# Editing a minibinder against S-adenosylmethionine decarboxylase

The target is S-adenosylmethionine decarboxylase proenzyme from Veillonellaceae.

Target sequence: MNNTLGKHLLIDFYNCRLVIAEPEELQPPIERAFEFIGETPEITSFFRTSEEMTCVALAGNTHICVHYYPVLSYAAVDLYSFSADFNLNRMMSIFKSGLKSDRIKATSVRRGDFGSIRDMRPKRKSKITTVRRMKNTGAKLKRTSTKMINILRHPKRPPNEK

Starting binder, our first template: VKVVPVELSGRFTYKSGPGAPSEEEVDRRFSAFVNEQEREHDEAIAEARAAEPDAIIDPVHRIEIDPVN

Predicted starting complex, target first:
Amino acid sequence: MNNTLGKHLLIDFYNCRLVIAEPEELQPPIERAFEFIGETPEITSFFRTSEEMTCVALAGNTHICVHYYPVLSYAAVDLYSFSADFNLNRMMSIFKSGLKSDRIKATSVRRGDFGSIRDMRPKRKSKITTVRRMKNTGAKLKRTSTKMINILRHPKRPPNEK
Amino acid sequence: VKVVPVELSGRFTYKSGPGAPSEEEVDRRFSAFVNEQEREHDEAIAEARAAEPDAIIDPVHRIEIDPVN
């Protein structure tokens, strides 16, 4: 039984060596990400200030937003999808290559867990943390998020019901 | 409703400079590292859901990539 709707990826890319003049030039990694998951963007929007260039793209199952700060050589990438082919590894690789970054921090959060409806009353949070450390490197926690959304299509995945 | 956090963190480092592995080798090892971590995180989520079938599971997975040297 699957009580979750999708995966939310919050990725910070540091030391980005991509040189661009217009936010439209952020599209190649975004297009590769959609191609990998078998989707085509239905809405693509661009945004620009004196400090950042932003591209956001949305399909029925997925949205991807890139905030690129050229002076800081930094990009914040928000990705959300419930496509079966959507995974952290490939998204990190696609944008690492597209932004020419060599230092990355990523957070993956699963969204939309419903639990039992009869037990939806508010209660004090009890923290039980399961932390597993991989031998290759040490463990750490970090995060970042934000995005713009244009509303056009509804997801077709129903939640699990009991 | 009970909220059960399931957190996993990992850091992948690689050597840069003289004698460093190729970019392709780094990407291959990084990919293997991330896949292993995702597998372990999925297992921890499944264990938590089996133990608490009505809970809201709050899974968080964090990964860092750093060059060293």

Every structure and binding outcome here is a computed prediction, not a measurement.

## 1. E38W/D42Y/R62E

Binder E38 grazes target K7, N87, L88 and N89, D42 forms a salt bridge with target R110, and R62 rests against target T107. Does E38W/D42Y/R62E leave the target bound more firmly?

No, less firmly, by prediction. The variant has no reliable placement. Losing the salt bridge or crowding the helix with aromatics could be responsible.

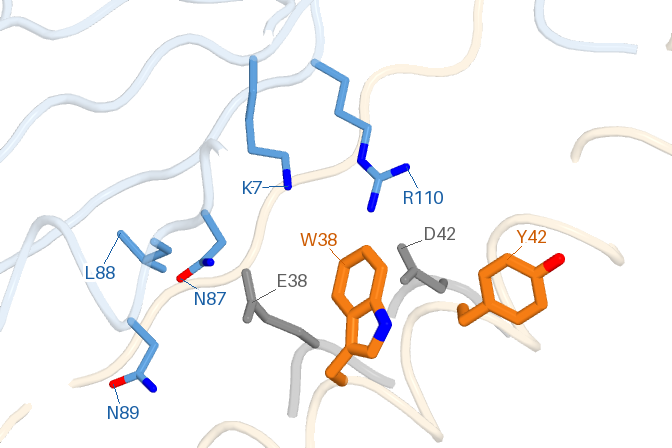
E38W and D42Y near target L88, N89 and R110, with old side chains gray, new ones orange and target residues blue. Here and below, any dashes link polar atoms that lie close in one sampled model; the text goes by what most predictions agree on, which may be fewer bonds.

## 2. T13V

T13, on the binder's first strand, has no lasting target contact. Will T13V let the binder engage more strongly?

No, about as strongly in the model. The pose shifts, V13 brushes target K140 and L141, and binder R49 meets target N3. Such light touches apparently add little.

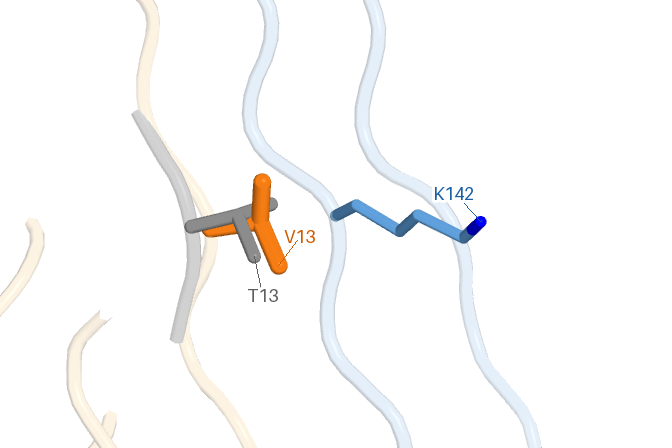
T13V with target K142.

## 3. E36M

Binder E36 sits on the helix without a regular partner on the target. Does E36M improve affinity?

No, predicted affinity is steady. In a shifted pose, M36 only skims target S145, probably burying too little of its greasy side chain to matter.

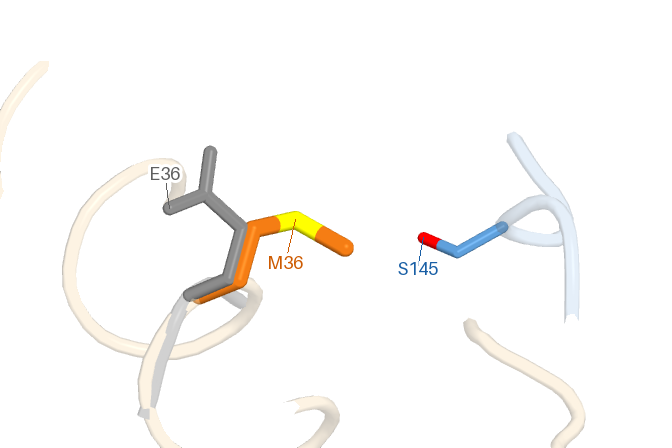
E36M with target S145.

## 4. R11G/E64Q

Binder R11 makes no steady contact, while E64 lies against target K105. Does the R11G/E64Q variant hold on more tightly?

Seemingly not; its predicted grip stays similar. The pose moves, G11 remains unengaged, and Q64 lightly touches target I104 and K105. The charge at 64 appears dispensable here.

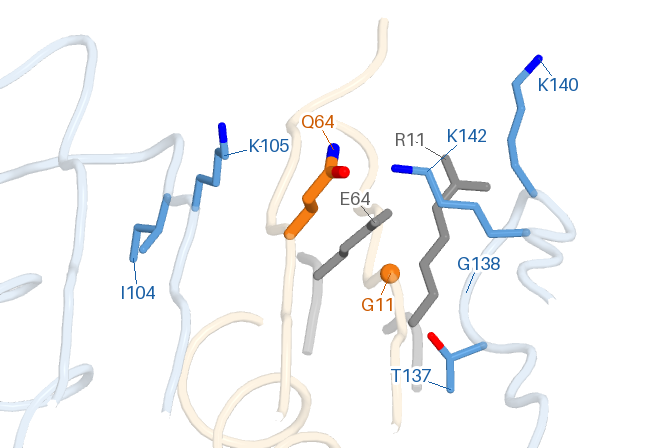
R11G and E64Q with target residues including I104, K105 and K140.

## 5. P5T/E38P

Binder P5 grazes target T129, and E38 skims target K7 and N87 through N89. How does P5T/E38P affect the bound state?

The modelled bound state is essentially unaltered. T5 brushes target K127 and I128, and P38 brushes R110. As the pose shifts, binder I45 leaves target R110 and I57 loses its hydrogen bond to target D113. Proline usually disrupts a helix, and the contacts don't explain this tolerance.

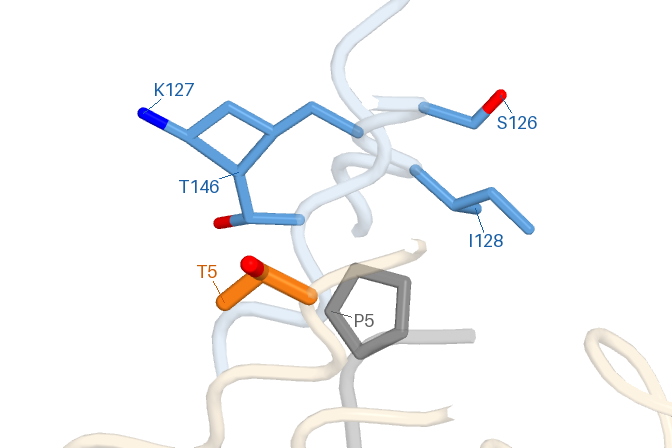
P5T with target S126, K127 and I128.

## 6. E7D/F12K/I57N

Binder E7 just reaches target R132, F12 has no steady partner, and I57 makes a backbone hydrogen bond to target D113. Is the target bound more firmly with E7D/F12K/I57N?

No, far less firmly, the model says, and no dependable pose emerges. Replacing two hydrophobic strand residues with polar ones may undermine the binder's own fold.

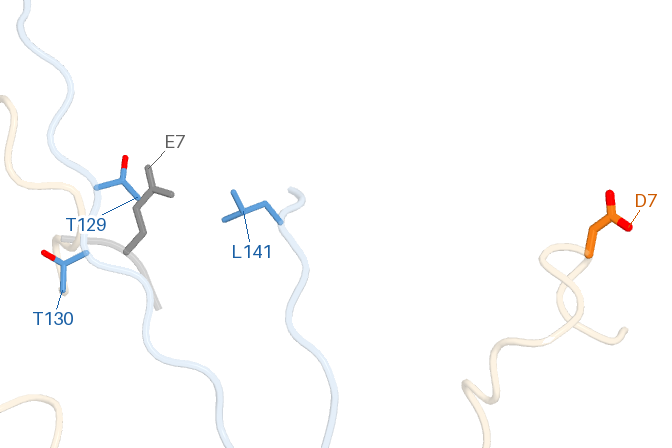
E7D, overlaid on the template's pose, with target T129, T130 and L141.

## 7. D66E

Binder D66 forms a salt bridge with target R103. Will D66E strengthen the engagement?

No, it is predicted to be about as strong. The pose adjusts, and E66 keeps the bridge while also leaning on R103. Either acid seems able to reach this flexible arginine.

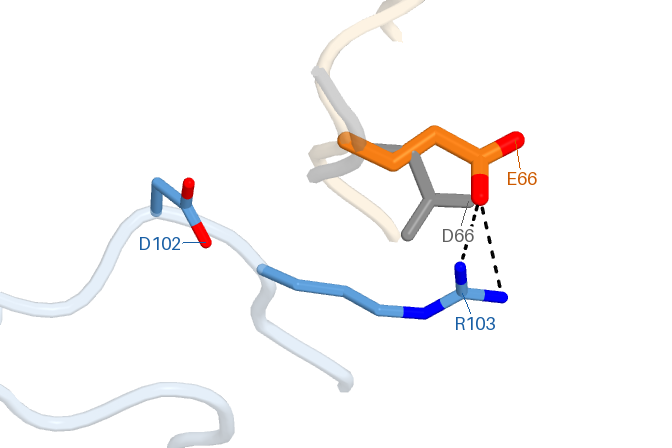
D66E with target D102 and R103.

## 8. P53Y

P53 lies in a binder loop, with no consistent target contact. Does P53Y raise affinity?

No, predicted affinity drops sharply, and the binder cannot be placed with confidence. Contacts don't account for this. Proline's rigid ring may shape the loop leading into the second strand, which pairs with the target.

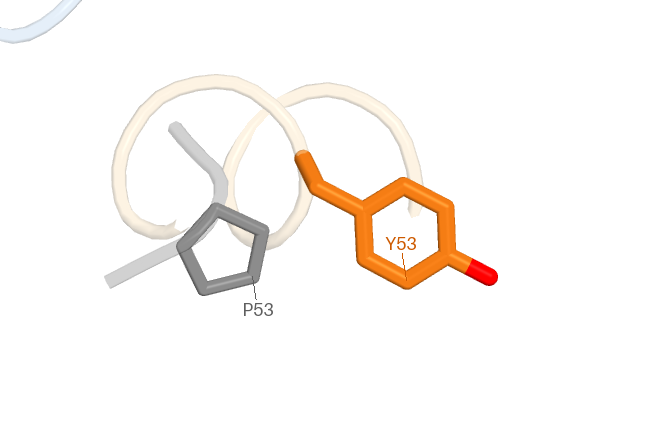
P53Y, with no target residue close enough to draw.

## 9. E38Y/E64Q

Binder E38 lightly touches target K7 and N87 through N89, and E64 rests on target K105. Does E38Y/E64Q give a tighter hold?

Seemingly not; the predicted grip loosens, leaving no trustworthy pose. E64Q was tolerated in step 4, so suspicion falls on tyrosine. Both variants with an aromatic at 38 fare worse while the proline variant does not, suggesting limited room.

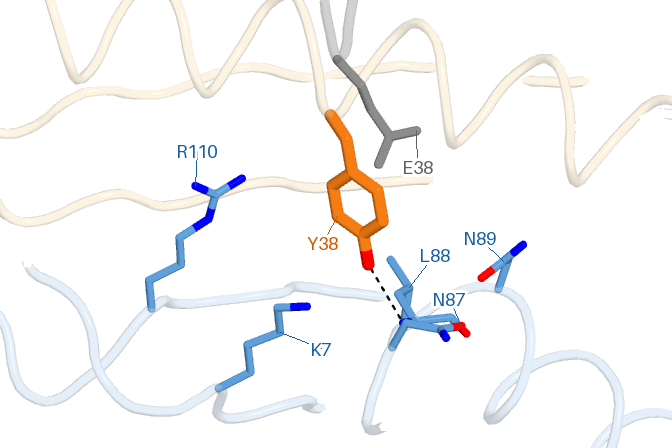
E38Y with target K7, N87, L88, N89 and R110.

## 10. V1K/E36M/D54Q

Binder V1 sits against target D119, E36 is unengaged, and D54 makes a salt bridge with target R118. What does V1K/E36M/D54Q do to the bound state?

It is predicted to be greatly destabilised, with no convincing pose. E36M was harmless alone, which points toward the lost bridge or the new lysine, without separating them.

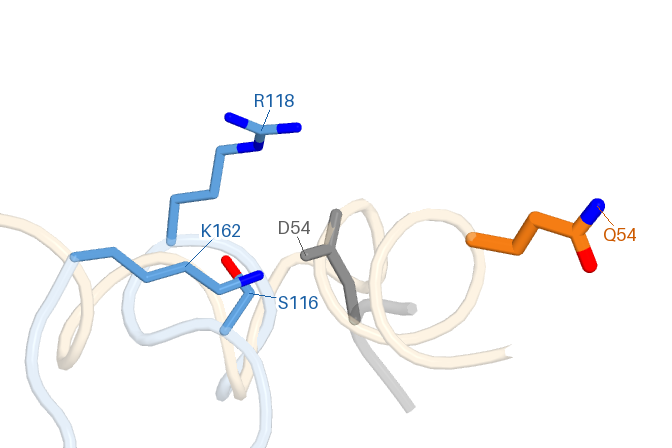
D54Q, overlaid on the template's pose, with target S116, R118 and K162.

## 11. P59G

P59, in the binder's second strand, lies against target R110 and shares a backbone hydrogen bond with it. Does P59G leave the target more firmly bound?

Yes, far more firmly, by prediction. G59 keeps the hydrogen bond but gives up the side-chain contact. The pose shifts, and binder E38 gains a hydrogen bond to the backbone of target N89. Proline restricts the backbone and lacks an amide hydrogen, so removing it plausibly lets the strands pair more comfortably. This variant becomes the template.

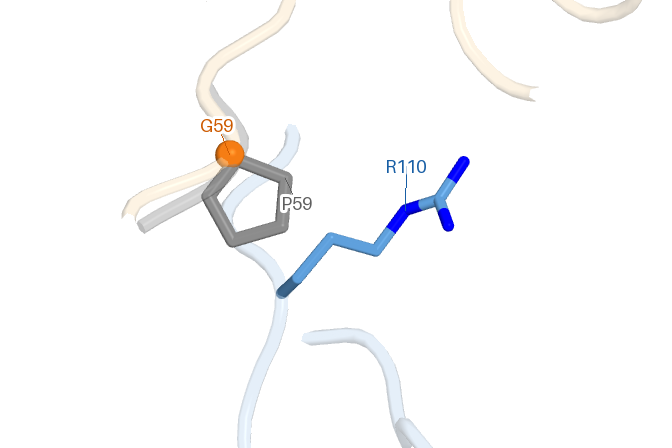
P59G with target R110.

## 12. T13V/G59A/H61L

Binder T13 now grazes target R153, while G59 and H61 pair through their backbones with target R110 and S108. Will T13V/G59A/H61L engage the target more strongly?

Yes, far more strongly in the model. Both backbone pairings survive, A59 restores side-chain contact with R110, L61 nestles against target L88, and V13 meets target M148. In the shifted pose, binder F30 reaches target K96 and V34 reaches M92.

Alanine probably steadies the strand without proline's drawbacks, and leucine suits a hydrophobic neighbour, though the credit cannot be divided. All three edits join the template.

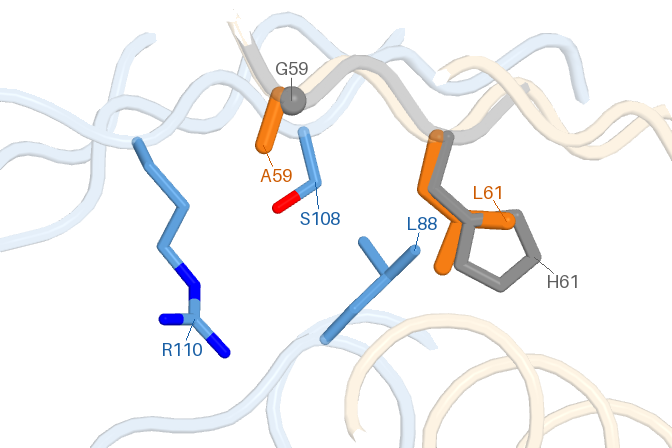
H61L and G59A with target L88, S108 and R110.

## 13. K2T/E52D/I65A

Binder K2 and E52 both rest on target M134. I65 touches target M92 and I104, and pairs with the I104 backbone. Does K2T/E52D/I65A improve affinity?

No, computed affinity drops. The pose moves, T2 and D52 lose contact, and binder F30 leaves target S93. A65 keeps only the backbone bond. Three shorter side chains likely leave less surface buried.

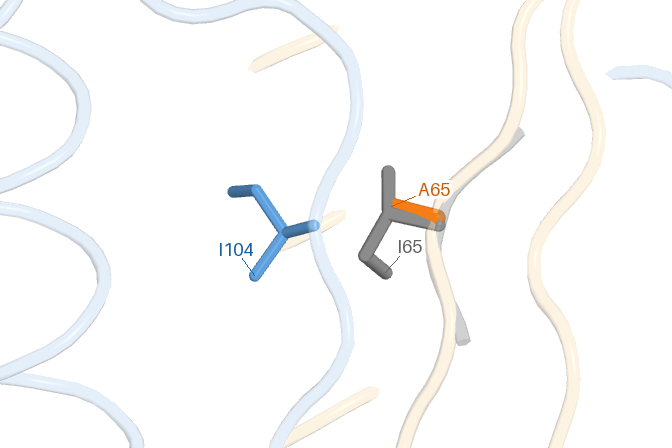
I65A with target I104.

## 14. R11A/E38Q

In this template, binder R11 leans on target T146. E38 sits against target N87 and L88 and hydrogen-bonds to the backbones of L88 and N89. Does the R11A/E38Q variant hold tighter?

Seemingly not; its modelled grip loosens. With the pose shifted, A11 has no steady contact and Q38 only brushes target K7 and L88. A carboxylate accepts hydrogen bonds from backbone amides especially well, which may matter now that position 38 is engaged.

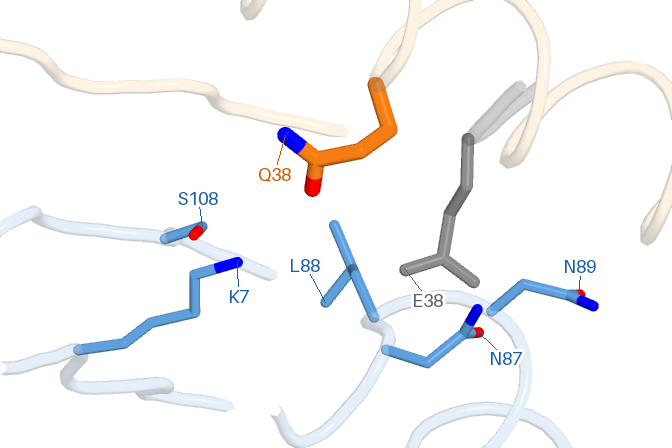
E38Q with target K7, N87, L88, N89 and S108.

## 15. R29H/E38Q

Binder R29 skims target I149 and I151, while E38 bonds to the backbone of target L88 and N89. What is the impact of R29H/E38Q on the bound state?

It is destabilised, by prediction. In a shifted pose, H29 settles on I151 and binder F33 on I149, but F30 leaves target K96. Q38 again loses the hydrogen bonds. That repeated loss strengthens the case for glutamate, although E38Q is never tested alone.

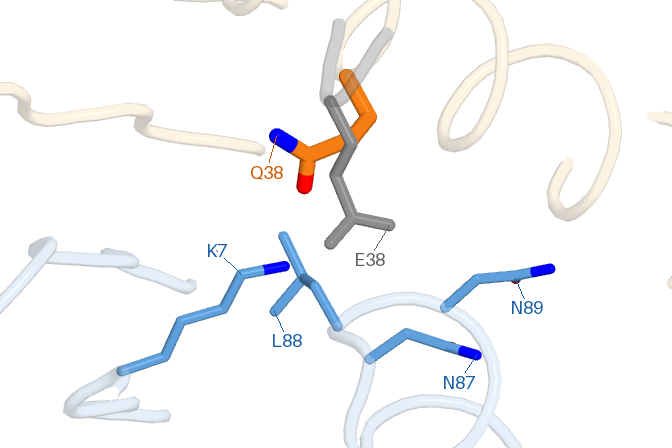
E38Q with target K7, N87, L88 and N89.

## 16. G10Y/I45W/D54W

Binder G10 grazes target S145, I45 lies on target R110, and D54 bridges to target R118. Is the target held more firmly with G10Y/I45W/D54W?

No, far less firmly in the model. Y10, W45 and W54 meet target K147, R110 and S116 respectively. The pose shifts and adds contacts, including a salt bridge from binder E40 to target R143. However, the R118 bridge disappears and binder I63 leaves target M92. The bulky rings may pull the binder off a better fit.

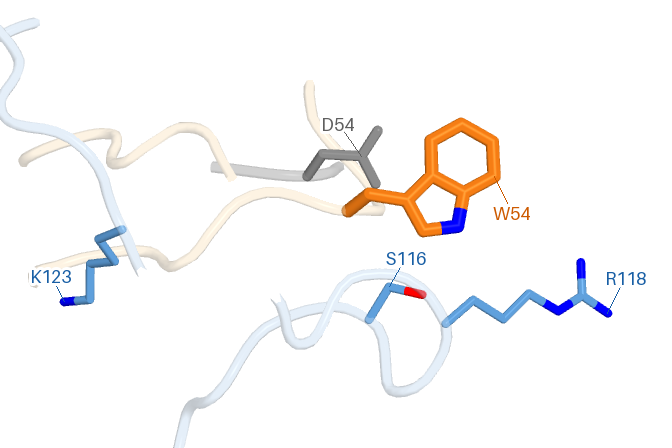
D54W with target S116, R118 and K123.

## 17. L8Q/E25K

Binder L8 just touches target R143, and E25 has no regular partner. Will L8Q/E25K strengthen engagement?

No, predicted strength is about the same. Neither new residue holds a contact, though binder V60 gains one with target V109. Both edited positions seem peripheral.

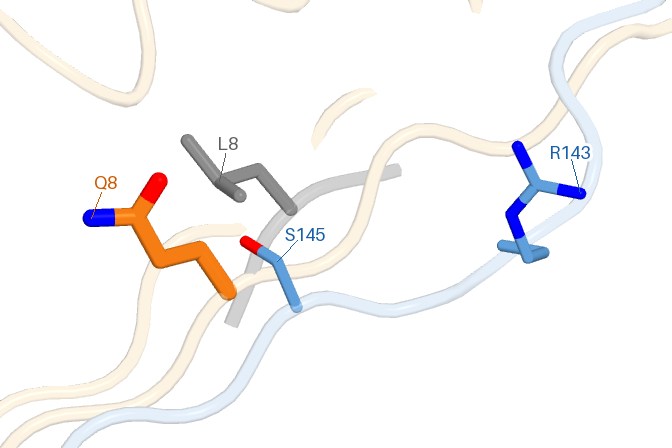
L8Q with target R143 and S145.

## 18. Y14R/I57F/I65A

Binder Y14 hydrogen-bonds to the backbone of target D102, and I57's backbone bonds to target D113. I65 rests on target M92 and I104. Does Y14R/I57F/I65A improve affinity?

No, predicted affinity falls steeply. R14 merely brushes D102, while F57 and A65 keep their backbone bonds. The pose shifts, with binder V60 meeting target V109 and F30 leaving S93. As in step 13, A65 gives up its hydrophobic contacts, and losing Y14's bond may add to the cost.

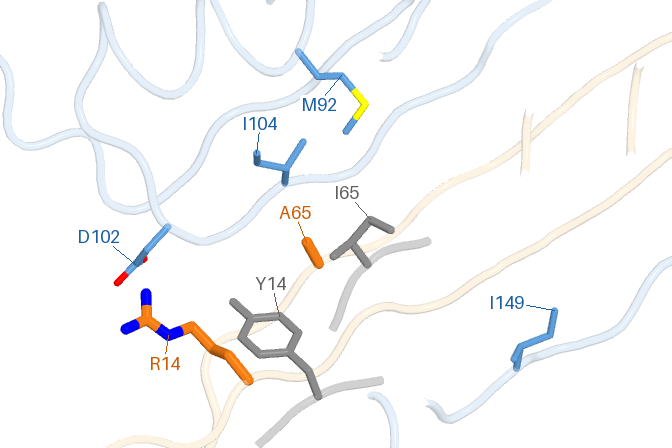
I65A and Y14R with target M92, D102, I104 and I149.

## 19. V1Q/I65M

Binder V1 has no steady contact in this template, while I65 touches target M92 and I104. Does the V1Q/I65M variant hold on more tightly?

Seemingly yes, by prediction. Q1 only grazes target F114. M65 keeps its contact and backbone bond with I104 and trades M92 for target K96. In the shifted pose, binder F30 leaves target S93 and K96, and V34 leaves L88. Methionine's flexible reach may suit this spot, though its effect is not isolated. Both edits are kept.

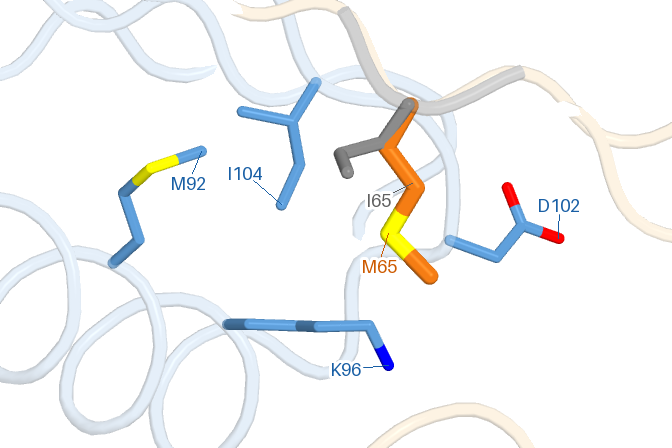
I65M with target M92, K96, D102 and I104.

## What this target wants

The best design carries V1Q/T13V/P59A/H61L/I65M and is predicted to bind far better than the start, with a confidently modelled interface.

Final sequence: QKVVPVELSGRFVYKSGPGAPSEEEVDRRFSAFVNEQEREHDEAIAEARAAEPDAIIDAVLRIEMDPVN

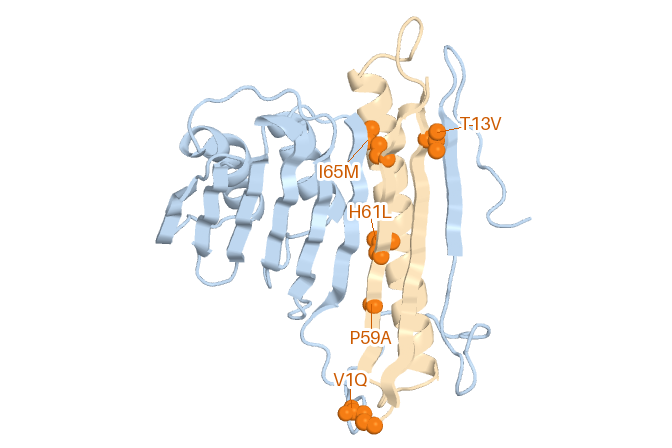
The final complex, with the target pale blue, the binder pale orange and changed side chains as orange spheres.

The predictions favor a binder strand that extends the target's sheet, with positions 59, 61, 63 and 65 pairing with the backbones of target R110, S108, A106 and I104. Position 59 does well small and free of proline. The other three suit hydrophobic side chains: L61 against target L88, I63 against M92, and M65 against I104 and K96. Binder F30 and V34 cover M92 from the helix.

Around that core, the favored design offers acids to basic target residues: E23 to R17, D27 to K96, D42 to R110, E43 to R132, and aspartate or glutamate at 66 to R103. Binder R49 pairs with target D113. Hydrogen bonds run from binder E38 to the target's L88 backbone, from Y14 to its D102 backbone, and from S31 and N35 to N89.

The clearest things to avoid, by prediction, are proline at 59 and tyrosine in place of P53. Evidence from combined edits also argues against aromatics or glutamine at 38, alanine at 65, and replacing D54 or I57.